# Supplementary Note: Sequential edits to an antibody Fv against a nucleotidyltransferase-domain protein

Target, the polymerase nucleotidyl transferase domain-containing protein from an unclassified Acidobacteriota: MGRSPAAVRLPVVVQTTLDAFVAGVRERFGPRVAEIRLFGSYARAEATEDSDVDCLVLLDRVDQDDDRAVTNLAADLTWQIAGVVVSPMTMSVAEFEAWKALERRTPLEIEREGIPL

Starting antibody Fv, with the heavy and light chains each numbered sequentially: VH: QVQLVQSGAEVKKPGASVKVSCKASGYTRTRYYMHWVRQAPGQGLEWMGRIDTSDGDTKYAPRLQDRVTMTRDTSTSTVYMELSSLRSEDTAVYYCASGRGKIRYWGQGTTVTVSS VL: DVVMTQSPLSLPVTLGQPASISCKSSQSLNNLIALLNMNWFQQRPGQSPRRLIYQGSTRAPGVPDRFSGSGSGTDFTLKISRVEAEDVGVYYCLQSVQGIQLFGQGTRLEIK

Predicted complex (target, then binder):
Amino acid sequence: MGRSPAAVRLPVVVQTTLDAFVAGVRERFGPRVAEIRLFGSYARAEATEDSDVDCLVLLDRVDQDDDRAVTNLAADLTWQIAGVVVSPMTMSVAEFEAWKALERRTPLEIEREGIPL
Amino acid sequence: QVQLVQSGAEVKKPGASVKVSCKASGYTRTRYYMHWVRQAPGQGLEWMGRIDTSDGDTKYAPRLQDRVTMTRDTSTSTVYMELSSLRSEDTAVYYCASGRGKIRYWGQGTTVTVSS
Amino acid sequence: DVVMTQSPLSLPVTLGQPASISCKSSQSLNNLIALLNMNWFQQRPGQSPRRLIYQGSTRAPGVPDRFSGSGSGTDFTLKISRVEAEDVGVYYCLQSVQGIQLFGQGTRLEIK
Repeated sequence: MGRSPAAVRLPVVVQTTLDAFVAGVRERFGPRVAEIRLFGSYARAEATEDSDVDCLVLLDRVDQDDDRAVTNLAADLTWQIAGVVVSPMTMSVAEFEAWKALERRTPLEIEREGIPL
Repeated sequence: QVQLVQSGAEVKKPGASVKVSCKASGYTRTRYYMHWVRQAPGQGLEWMGRIDTSDGDTKYAPRLQDRVTMTRDTSTSTVYMELSSLRSEDTAVYYCASGRGKIRYWGQGTTVTVSS
Repeated sequence: DVVMTQSPLSLPVTLGQPASISCKSSQSLNNLIALLNMNWFQQRPGQSPRRLIYQGSTRAPGVPDRFSGSGSGTDFTLKISRVEAEDVGVYYCLQSVQGIQLFGQGTRLEIK
């Protein structure tokens, strides 16, 4: 189960950067976007200055160009909006479901603690 | 903890070049930026440029772009700043400064003296 | 070209009194983005600069709460509520614009 966005308060600089990232992903991929989810230390309210903003980006399919586009968007925003580092993890829905089926720690934590964006 | 350690002081004649090194330790991610900032005696801080350590991409201050070159050696986690065609006004302390999106860590400084 | 103009350049202050340092940008950015890209550094005599304030108003670890940063639009301020002897040094504002680092000229703080 993911957490509600209202349950986690982010620093203004992080929220500003995250909003721009989400908007950019949705603009670039449109209906191909299945889900964007915050996870990691910010979702757990445990972040420090050194923490990346970890984001899962689920698309209907993912190739190298898609992954590069998401990574480049995150990097550009770091320089545009005060140095917040967004660390995207881009995969297809099918890849994420397969990853969860292996019962690895990370996808289970994302499902349990992640916050829909 | 990130630490930045710079090469030692240099004395140069006008017209020569100088190459200063900055070795970083403590980064767990491979991508960070190294900036170079210099300070002439009694003067303020002047940004010279930066290099992205992951791919070597550089951006230089317009006043210096014809004379400055920054490179990196990923195997040693070291960044180099080379300034050519030295003049007496290039006498300064040269700092490396690093961060992943903002300047956070500073080296100890390298004094470069340009005198005839 | 964007220029950061810092004032005053010299700031003599009596121990225990407040101090205020101004930094003005020649470029108008979105108010929130402009503040979030403001940083302040302190350079004590003979030392490398150290970070005081980043992302507009966030104090770096170990920086006393007598230091605060604020601003909007093109005008930004570093305040010290009660100046102590250890605060002697030069203070620099820094605004990051598209990866370019723009330092103010520095403000030399001295005890009267």

The structures and the direction of every binding change described here were computed, and none was confirmed by measurement.

## Heavy-chain K102→M + light-chain N31→D + light-chain A60→S

The heavy-chain K102→M + light-chain N31→D + light-chain A60→S mutant's binding to the target was predicted to outperform the parent, here the starting design. Heavy-chain K102, in CDR-H3, had rested against target E49; M102 packed instead against target A82 and G83. A nonpolar methionine probably suits that small, uncharged surface better than lysine does. Light-chain positions 31 (CDR-L1) and 60 (CDR-L2) had no lasting target contact before or after. Elsewhere, heavy-chain R29 gained a salt bridge with target D54 and heavy-chain Y105 an H-bond to target D50, while light-chain Q55 lost its H-bond to the backbone of A82. The edits were not separated, so none can be credited alone. All three were carried forward.

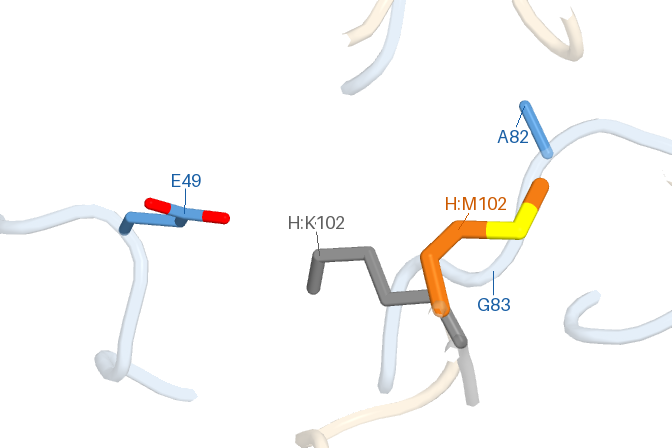
Heavy-chain K102→M with target residues E49, A82 and G83 (old side chain gray, new one orange, target blue). Each close-up shows one of several predicted models, with close polar atoms joined by dashes; the text follows the consensus of the predictions, so the two can differ.

## Light-chain N37→P

For light-chain N37→P, predicted binding to the target was far lower. In the parent, this CDR-L1 asparagine H-bonded through its side chain to the backbone of target I81 and packed against target A82. The proline mutant gave no reliable modelled pose, so its contacts could not be read. Proline's side chain cannot form an H-bond, which is the likeliest reason for the loss. The parent was kept.

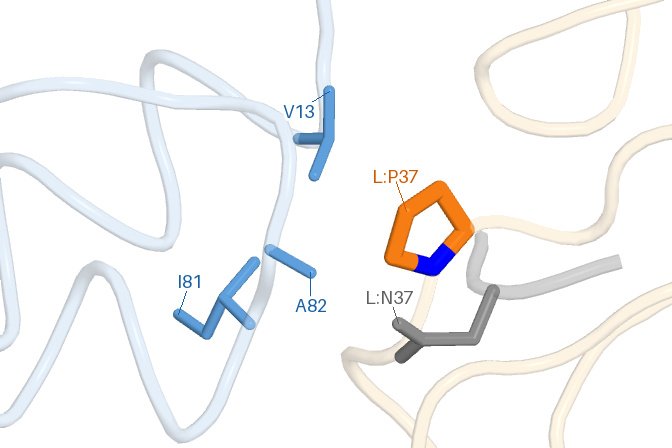
Light-chain N37→P with target residues V13, I81 and A82.

## Heavy-chain R104→S

In silico, heavy-chain R104→S should lower affinity for the target. R104, in CDR-H3, had formed salt bridges with target E49 and D50 and packed against E49. S104 made only marginal contact with E49. Heavy-chain H35 packed against target W79 and light-chain N37 gained an H-bond to the backbone of target Q80, but neither made up the deficit. Because this was a single edit, the predicted drop belongs to it, and the missing positive charge beside two acids is the probable cause. The parent stayed in place.

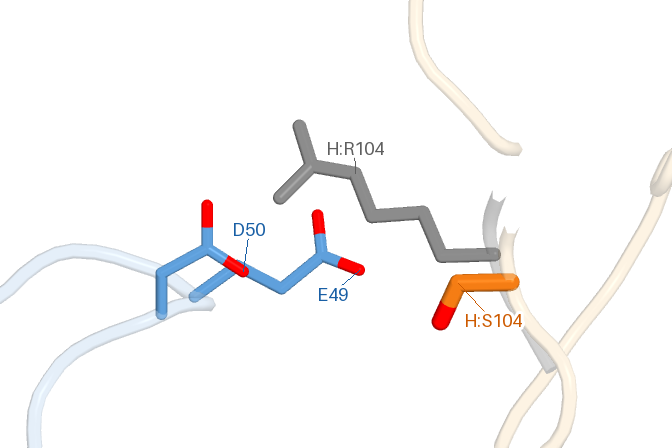
Heavy-chain R104→S with target residues E49 and D50.

## Heavy-chain Y33→K + R50→P + R100→H + light-chain N37→Y

Basically, heavy-chain Y33→K + R50→P + R100→H + light-chain N37→Y pushed predicted binding sharply downward. In the parent, heavy-chain Y33 (CDR-H1) packed against target T78 and W79, and R50 (CDR-H2) against W79. Heavy-chain R100 (CDR-H3) bridged to target D52 and contacted D50, while light-chain N37 held the backbone of I81. No dependable pose emerged for the mutant, so the damage cannot be assigned to one edit. Putting lysine in place of an aromatic ring next to W79 may have contributed. None of the four edits was retained.

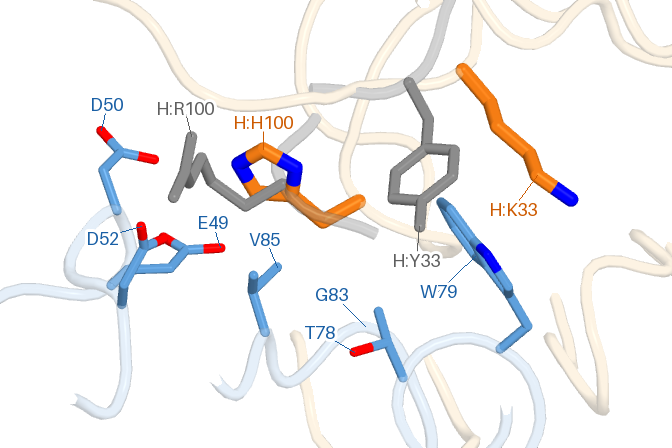
Heavy-chain Y33→K and R100→H with target residues E49, D50, D52, T78, W79, G83 and V85.

## Heavy-chain G101→N

The heavy-chain G101→N mutant's binding to the target was predicted to underperform the parent. G101, in CDR-H3, had only grazed target W79 and G83, whereas N101 packed against T78 and A82. Contacts were lost elsewhere: the H-bond from heavy-chain Y105 to target D50, the packing of light-chain L32 against V12, and that of light-chain N37 against A82. Light-chain L36 did reach target T16, and N37 H-bonded to the backbone of Q80. A polar side chain may suit this largely nonpolar spot poorly, though the mixed contacts do not settle the matter. The parent was unchanged.

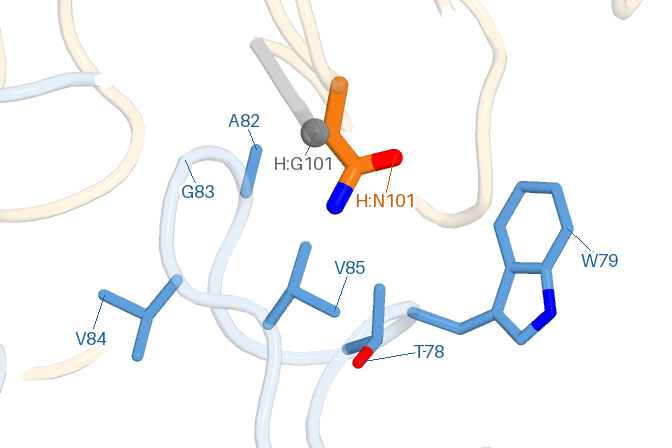
Heavy-chain G101→N with target residues T78, W79, A82, G83, V84 and V85.

## Heavy-chain R29→S + R31→A + R50→M + light-chain L36→K

For heavy-chain R29→S + R31→A + R50→M + light-chain L36→K, predicted binding to the target was far lower. Heavy-chain R29 (CDR-H1) had bridged to target D52 and D54, R31 had lightly touched V85, and R50 had packed against W79. Light-chain L36, in CDR-L1, had packed against target V13. The mutant's pose was too uncertain to interpret. Removing positive charge near acidic residues and placing lysine against a valine are both plausible faults, but the edits were never separated. The parent carried on as before.

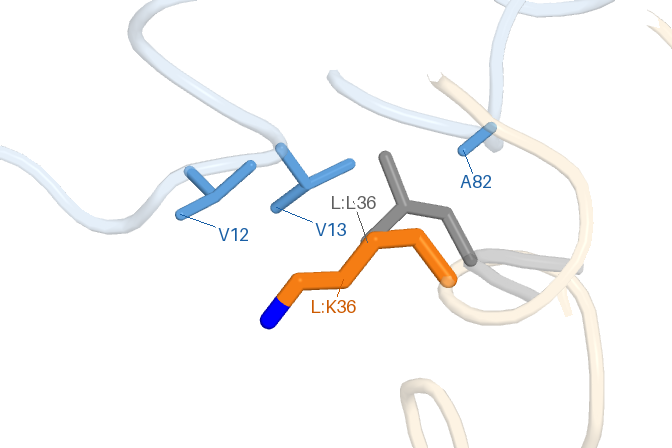
Light-chain L36→K, laid onto the earlier design's pose, with target residues V12, V13 and A82.

## Light-chain N37→V

In silico, light-chain N37→V should greatly lower affinity for the target. V37 still packed against target A82, as N37 had, but the side-chain H-bond to the backbone of I81 was gone. Heavy-chain Y105 also lost its H-bond to target D50, while heavy-chain H35 gained packing against W79. With the A82 contact preserved, the missing polar group is the most likely explanation: valine fills space but cannot H-bond. The edit was dropped.

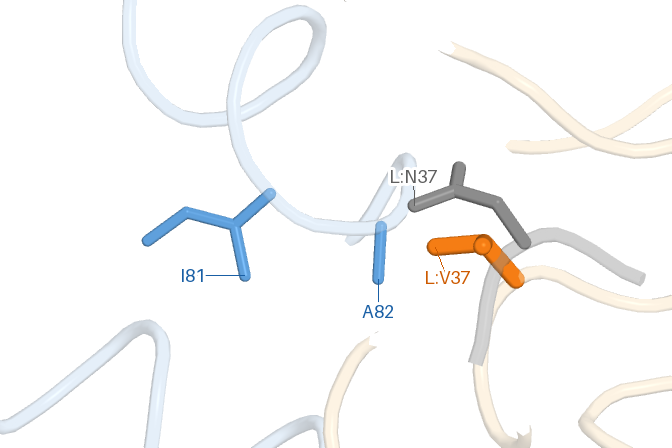
Light-chain N37→V with target residues I81 and A82.

## Heavy-chain R29→K + Y105→D + light-chain L36→I + Y54→N

Basically, heavy-chain R29→K + Y105→D + light-chain L36→I + Y54→N pushed predicted binding strongly downward. Before the edits, heavy-chain R29 bridged to target D52 and D54, and Y105 (CDR-H3) H-bonded to D50. Light-chain L36 packed against target V13, and the framework residue Y54 against E49. The mutant had no trustworthy pose. An aspartate at heavy-chain 105 would set negative charge near target D50, a likely source of repulsion, yet its share of the loss is unknown. The parent remained the reference.

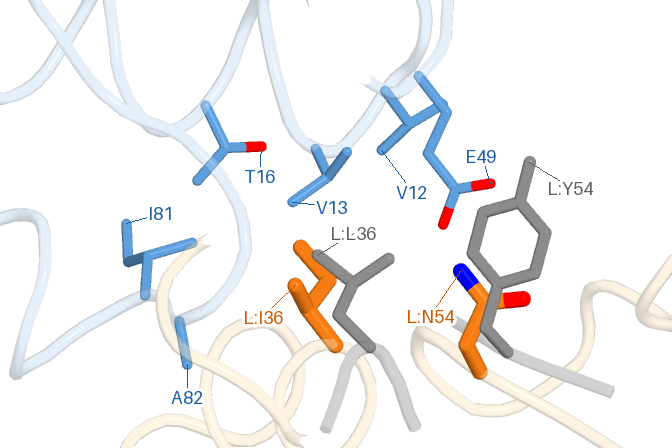
Light-chain L36→I and Y54→N with target residues V12, V13, T16, E49, I81 and A82.

## Heavy-chain R29→K + R100→W + light-chain L36→F

The heavy-chain R29→K + R100→W + light-chain L36→F mutant's binding to the target was predicted to underperform the parent. Heavy-chain K29 kept the salt bridge with target D52 but lost the one with D54. Heavy-chain W100 gave up R100's contacts with D50 and D52 and packed against V85. Light-chain F36 spread across target V12, V13, T16 and I81. The extra nonpolar contact apparently did not offset the lost charge pairing, although three edits changed at once. The parent was kept intact.

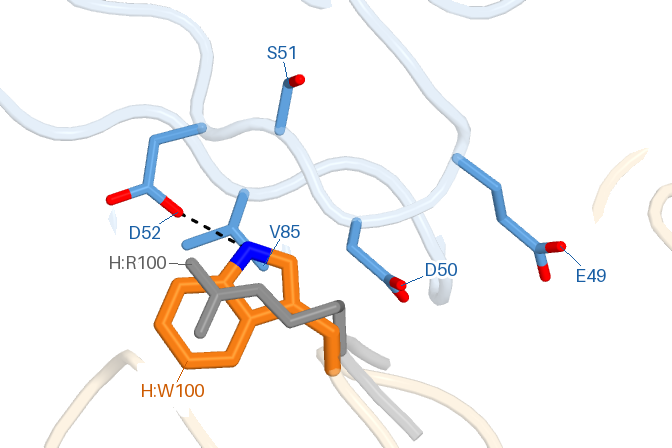
Heavy-chain R100→W with target residues E49, D50, S51, D52 and V85.

## Heavy-chain H35→L + G101→L + light-chain L36→W

For heavy-chain H35→L + G101→L + light-chain L36→W, predicted binding to the target was far lower. Heavy-chain L35 (CDR-H1) lost H35's slight contact with target W79, while L101 gained packing against T78 and W79. Light-chain W36 reached target P11, V13, V14 and V84. Meanwhile, heavy-chain R29 lost its salt bridge with D54, and Y33 its packing against T78. The bulky tryptophan may have disturbed the fit, but the contacts do not show which edit did the harm. The parent was not replaced.

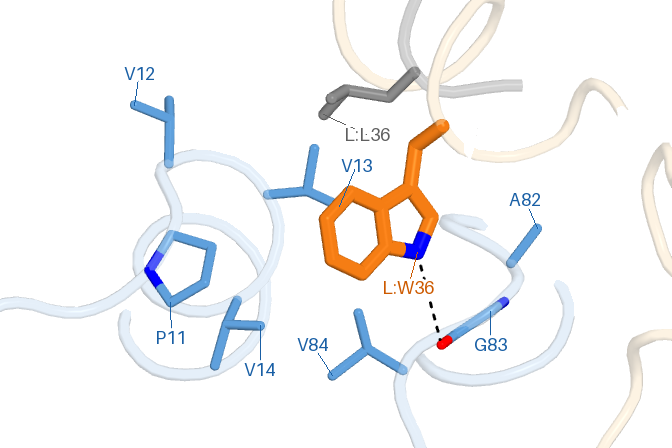
Light-chain L36→W with target residues P11, V12, V13, V14, A82, G83 and V84.

## Heavy-chain R100→K

In silico, heavy-chain R100→K should raise affinity for the target. K100 kept R100's salt bridge with target D52 and its packing against D50. It lost the side-chain H-bond to the backbone of D50 and gained packing against V85. Heavy-chain Y105 now packed against D50 and light-chain L36 against A82, while heavy-chain Y33 let go of T78. Lysine preserves the positive charge that this acidic loop appears to favor, but the contacts do not clearly explain why it was predicted to surpass arginine. K100 was carried forward.

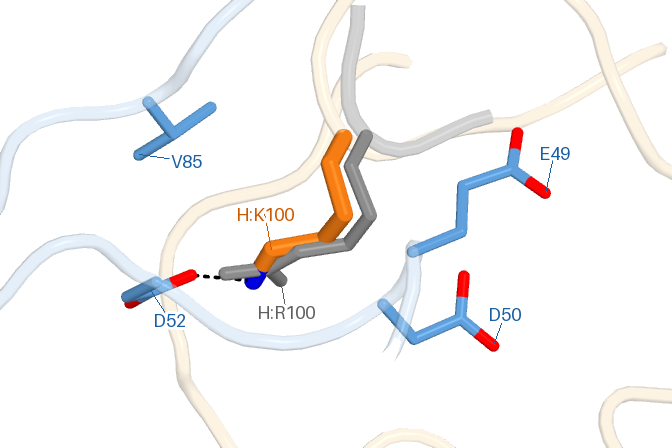
Heavy-chain R100→K with target residues E49, D50, D52 and V85.

## Heavy-chain H35→L + G101→N + light-chain L32→I + N37→W

Basically, heavy-chain H35→L + G101→N + light-chain L32→I + N37→W pushed predicted binding steeply downward. In the parent, heavy-chain H35 and G101 made only light contacts, light-chain L32 (CDR-L1) packed against target V12, and N37 H-bonded to the backbone of I81. The mutant's interface could not be modelled with confidence. Replacing asparagine with a large aromatic residue probably sacrificed the polar contact, but the other three edits may also have counted. The parent, with K100, was left as it was.

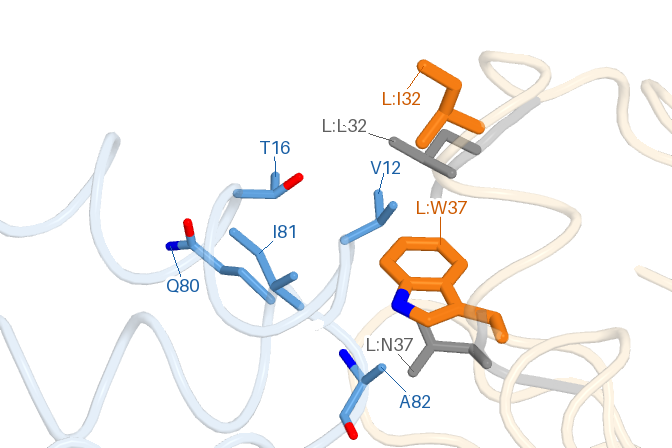
Light-chain L32→I and N37→W with target residues V12, T16, Q80, I81 and A82.

## Heavy-chain R29→F + R50→Q + K100→R + G101→I

The heavy-chain R29→F + R50→Q + K100→R + G101→I mutant's binding to the target was predicted to outperform the parent. F29 had no lasting target contact, but heavy-chain R31 took up a salt bridge with target D52, and Y32 both H-bonded to D50 and packed against it. Q50 still packed against W79. R100 kept the D52 bridge and the V85 contact. I101 turned G101's faint touches into packing against T78, W79, G83 and V85, a plausible gain for a nonpolar side chain. The share of each edit is unresolved. All four were carried forward, returning position 100 to arginine.

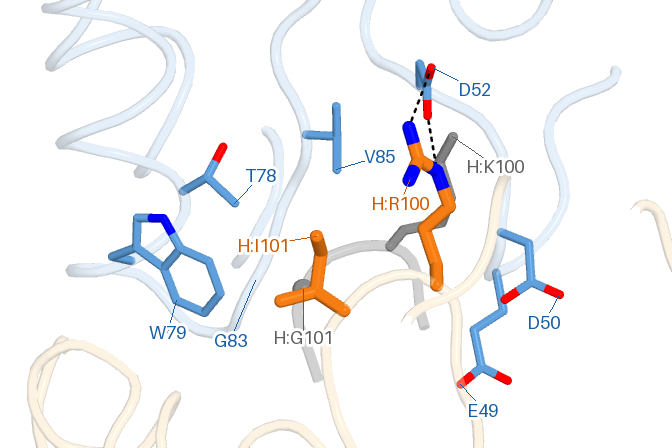
Heavy-chain K100→R and G101→I with target residues E49, D50, D52, T78, W79, G83 and V85.

## Heavy-chain R104→H + light-chain L36→D + N37→F

For heavy-chain R104→H + light-chain L36→D + N37→F, predicted binding to the target was far lower. Heavy-chain H104 still H-bonded to target E49 but lost both salt bridges. Light-chain D36 dropped L36's packing against V13 and T16, and F37 replaced H-bonds to the backbone of Q80 and A82 with packing against V13 and I81. The antibody's modelled pose also shifted. Charge, nonpolar contact and H-bonding were all weakened together, so no single edit can be blamed. The parent was retained.

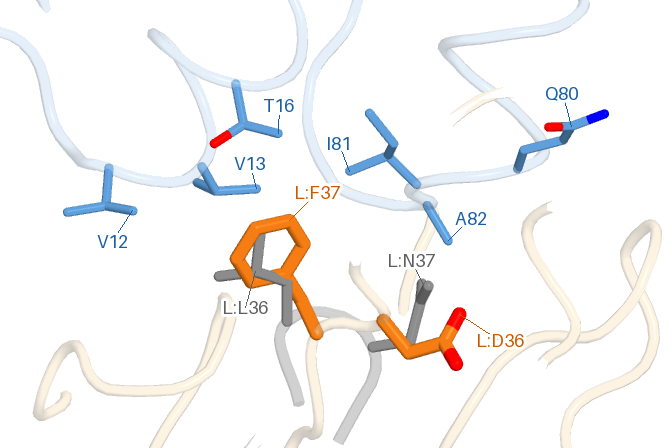
Light-chain L36→D and N37→F with target residues V12, V13, T16, Q80, I81 and A82.

## Heavy-chain R104→N + light-chain I33→P + L36→N + Y54→N

In silico, heavy-chain R104→N + light-chain I33→P + L36→N + Y54→N should greatly lower affinity for the target. Heavy-chain N104 exchanged its salt bridges for H-bonds to target E49 and D50. Light-chain P33 (CDR-L1) lost I33's packing against I81, N36 kept only a trace of contact with V13, and N54 likewise with E49. The pose shifted again. Swapping charged and nonpolar side chains for smaller or polar ones probably thinned the interface, though the edits cannot be ranked. The parent stood.

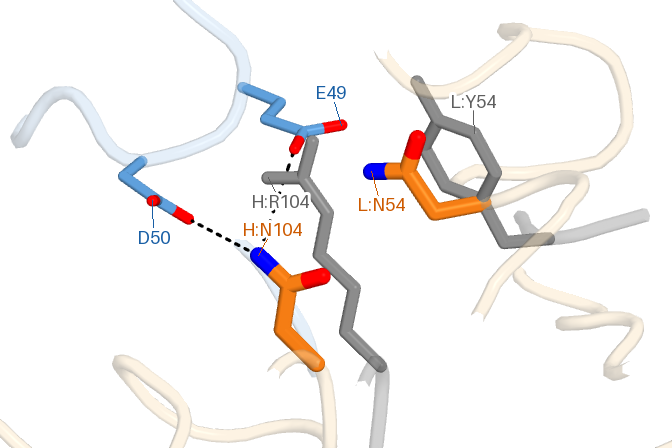
Heavy-chain R104→N and light-chain Y54→N with target residues E49 and D50.

## The overall best design

The best design was the parent that came out of heavy-chain R29→F + R50→Q + K100→R + G101→I. Relative to the start, it carried heavy-chain R29→F, R50→Q, G101→I and K102→M, with light-chain N31→D and A60→S. It was predicted to bind far better than the starting design.

Best antibody Fv, heavy and light chains: VH: QVQLVQSGAEVKKPGASVKVSCKASGYTFTRYYMHWVRQAPGQGLEWMGQIDTSDGDTKYAPRLQDRVTMTRDTSTSTVYMELSSLRSEDTAVYYCASGRIMIRYWGQGTTVTVSS VL: DVVMTQSPLSLPVTLGQPASISCKSSQSLNDLIALLNMNWFQQRPGQSPRRLIYQGSTRSPGVPDRFSGSGSGTDFTLKISRVEAEDVGVYYCLQSVQGIQLFGQGTRLEIK

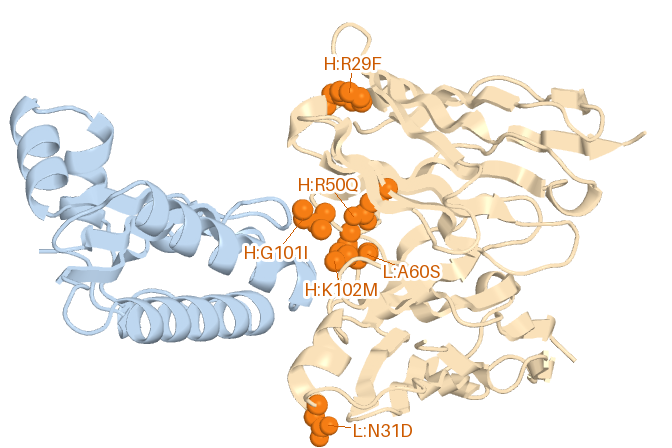
The whole final complex, with the target pale blue, the binder pale orange, and the side chains that differ from the start shown as orange spheres.

## What this target wants from a binder

The predictions favor positive charge facing the target's acidic loop, E49, D50 and D52. Heavy-chain R104 is the clearest case: serine alone lowered predicted binding, and histidine and asparagine appeared only in losing combinations. Heavy-chain 100 accepted lysine or arginine, while histidine and tryptophan occurred in mutants that fared worse. The charge at heavy-chain 29 seems replaceable, since R31 bridged to D52 once F29 was present.

Light-chain 37 calls for asparagine, whose side chain H-bonds to the backbone around target Q80 to A82. Proline and valine each failed badly alone, and the aromatic replacements failed in combinations.

Around target T78, W79, G83 and V85, a nonpolar side chain at heavy-chain 101 looks useful, with caution: isoleucine came in a winning group, leucine in a losing one, and asparagine did worse even alone. Methionine at heavy-chain 102 suits A82 and G83, again on grouped evidence. Light-chain L36 is best left as leucine against V13 and T16, because every replacement, whether charged, polar, aromatic or isoleucine, sat in a mutant predicted to be worse, though none was tested alone.

The predictions advise against removing the arginine at heavy-chain 104, giving up the asparagine at light-chain 37, or assuming that added nonpolar contact will repay a lost charge pair or H-bond.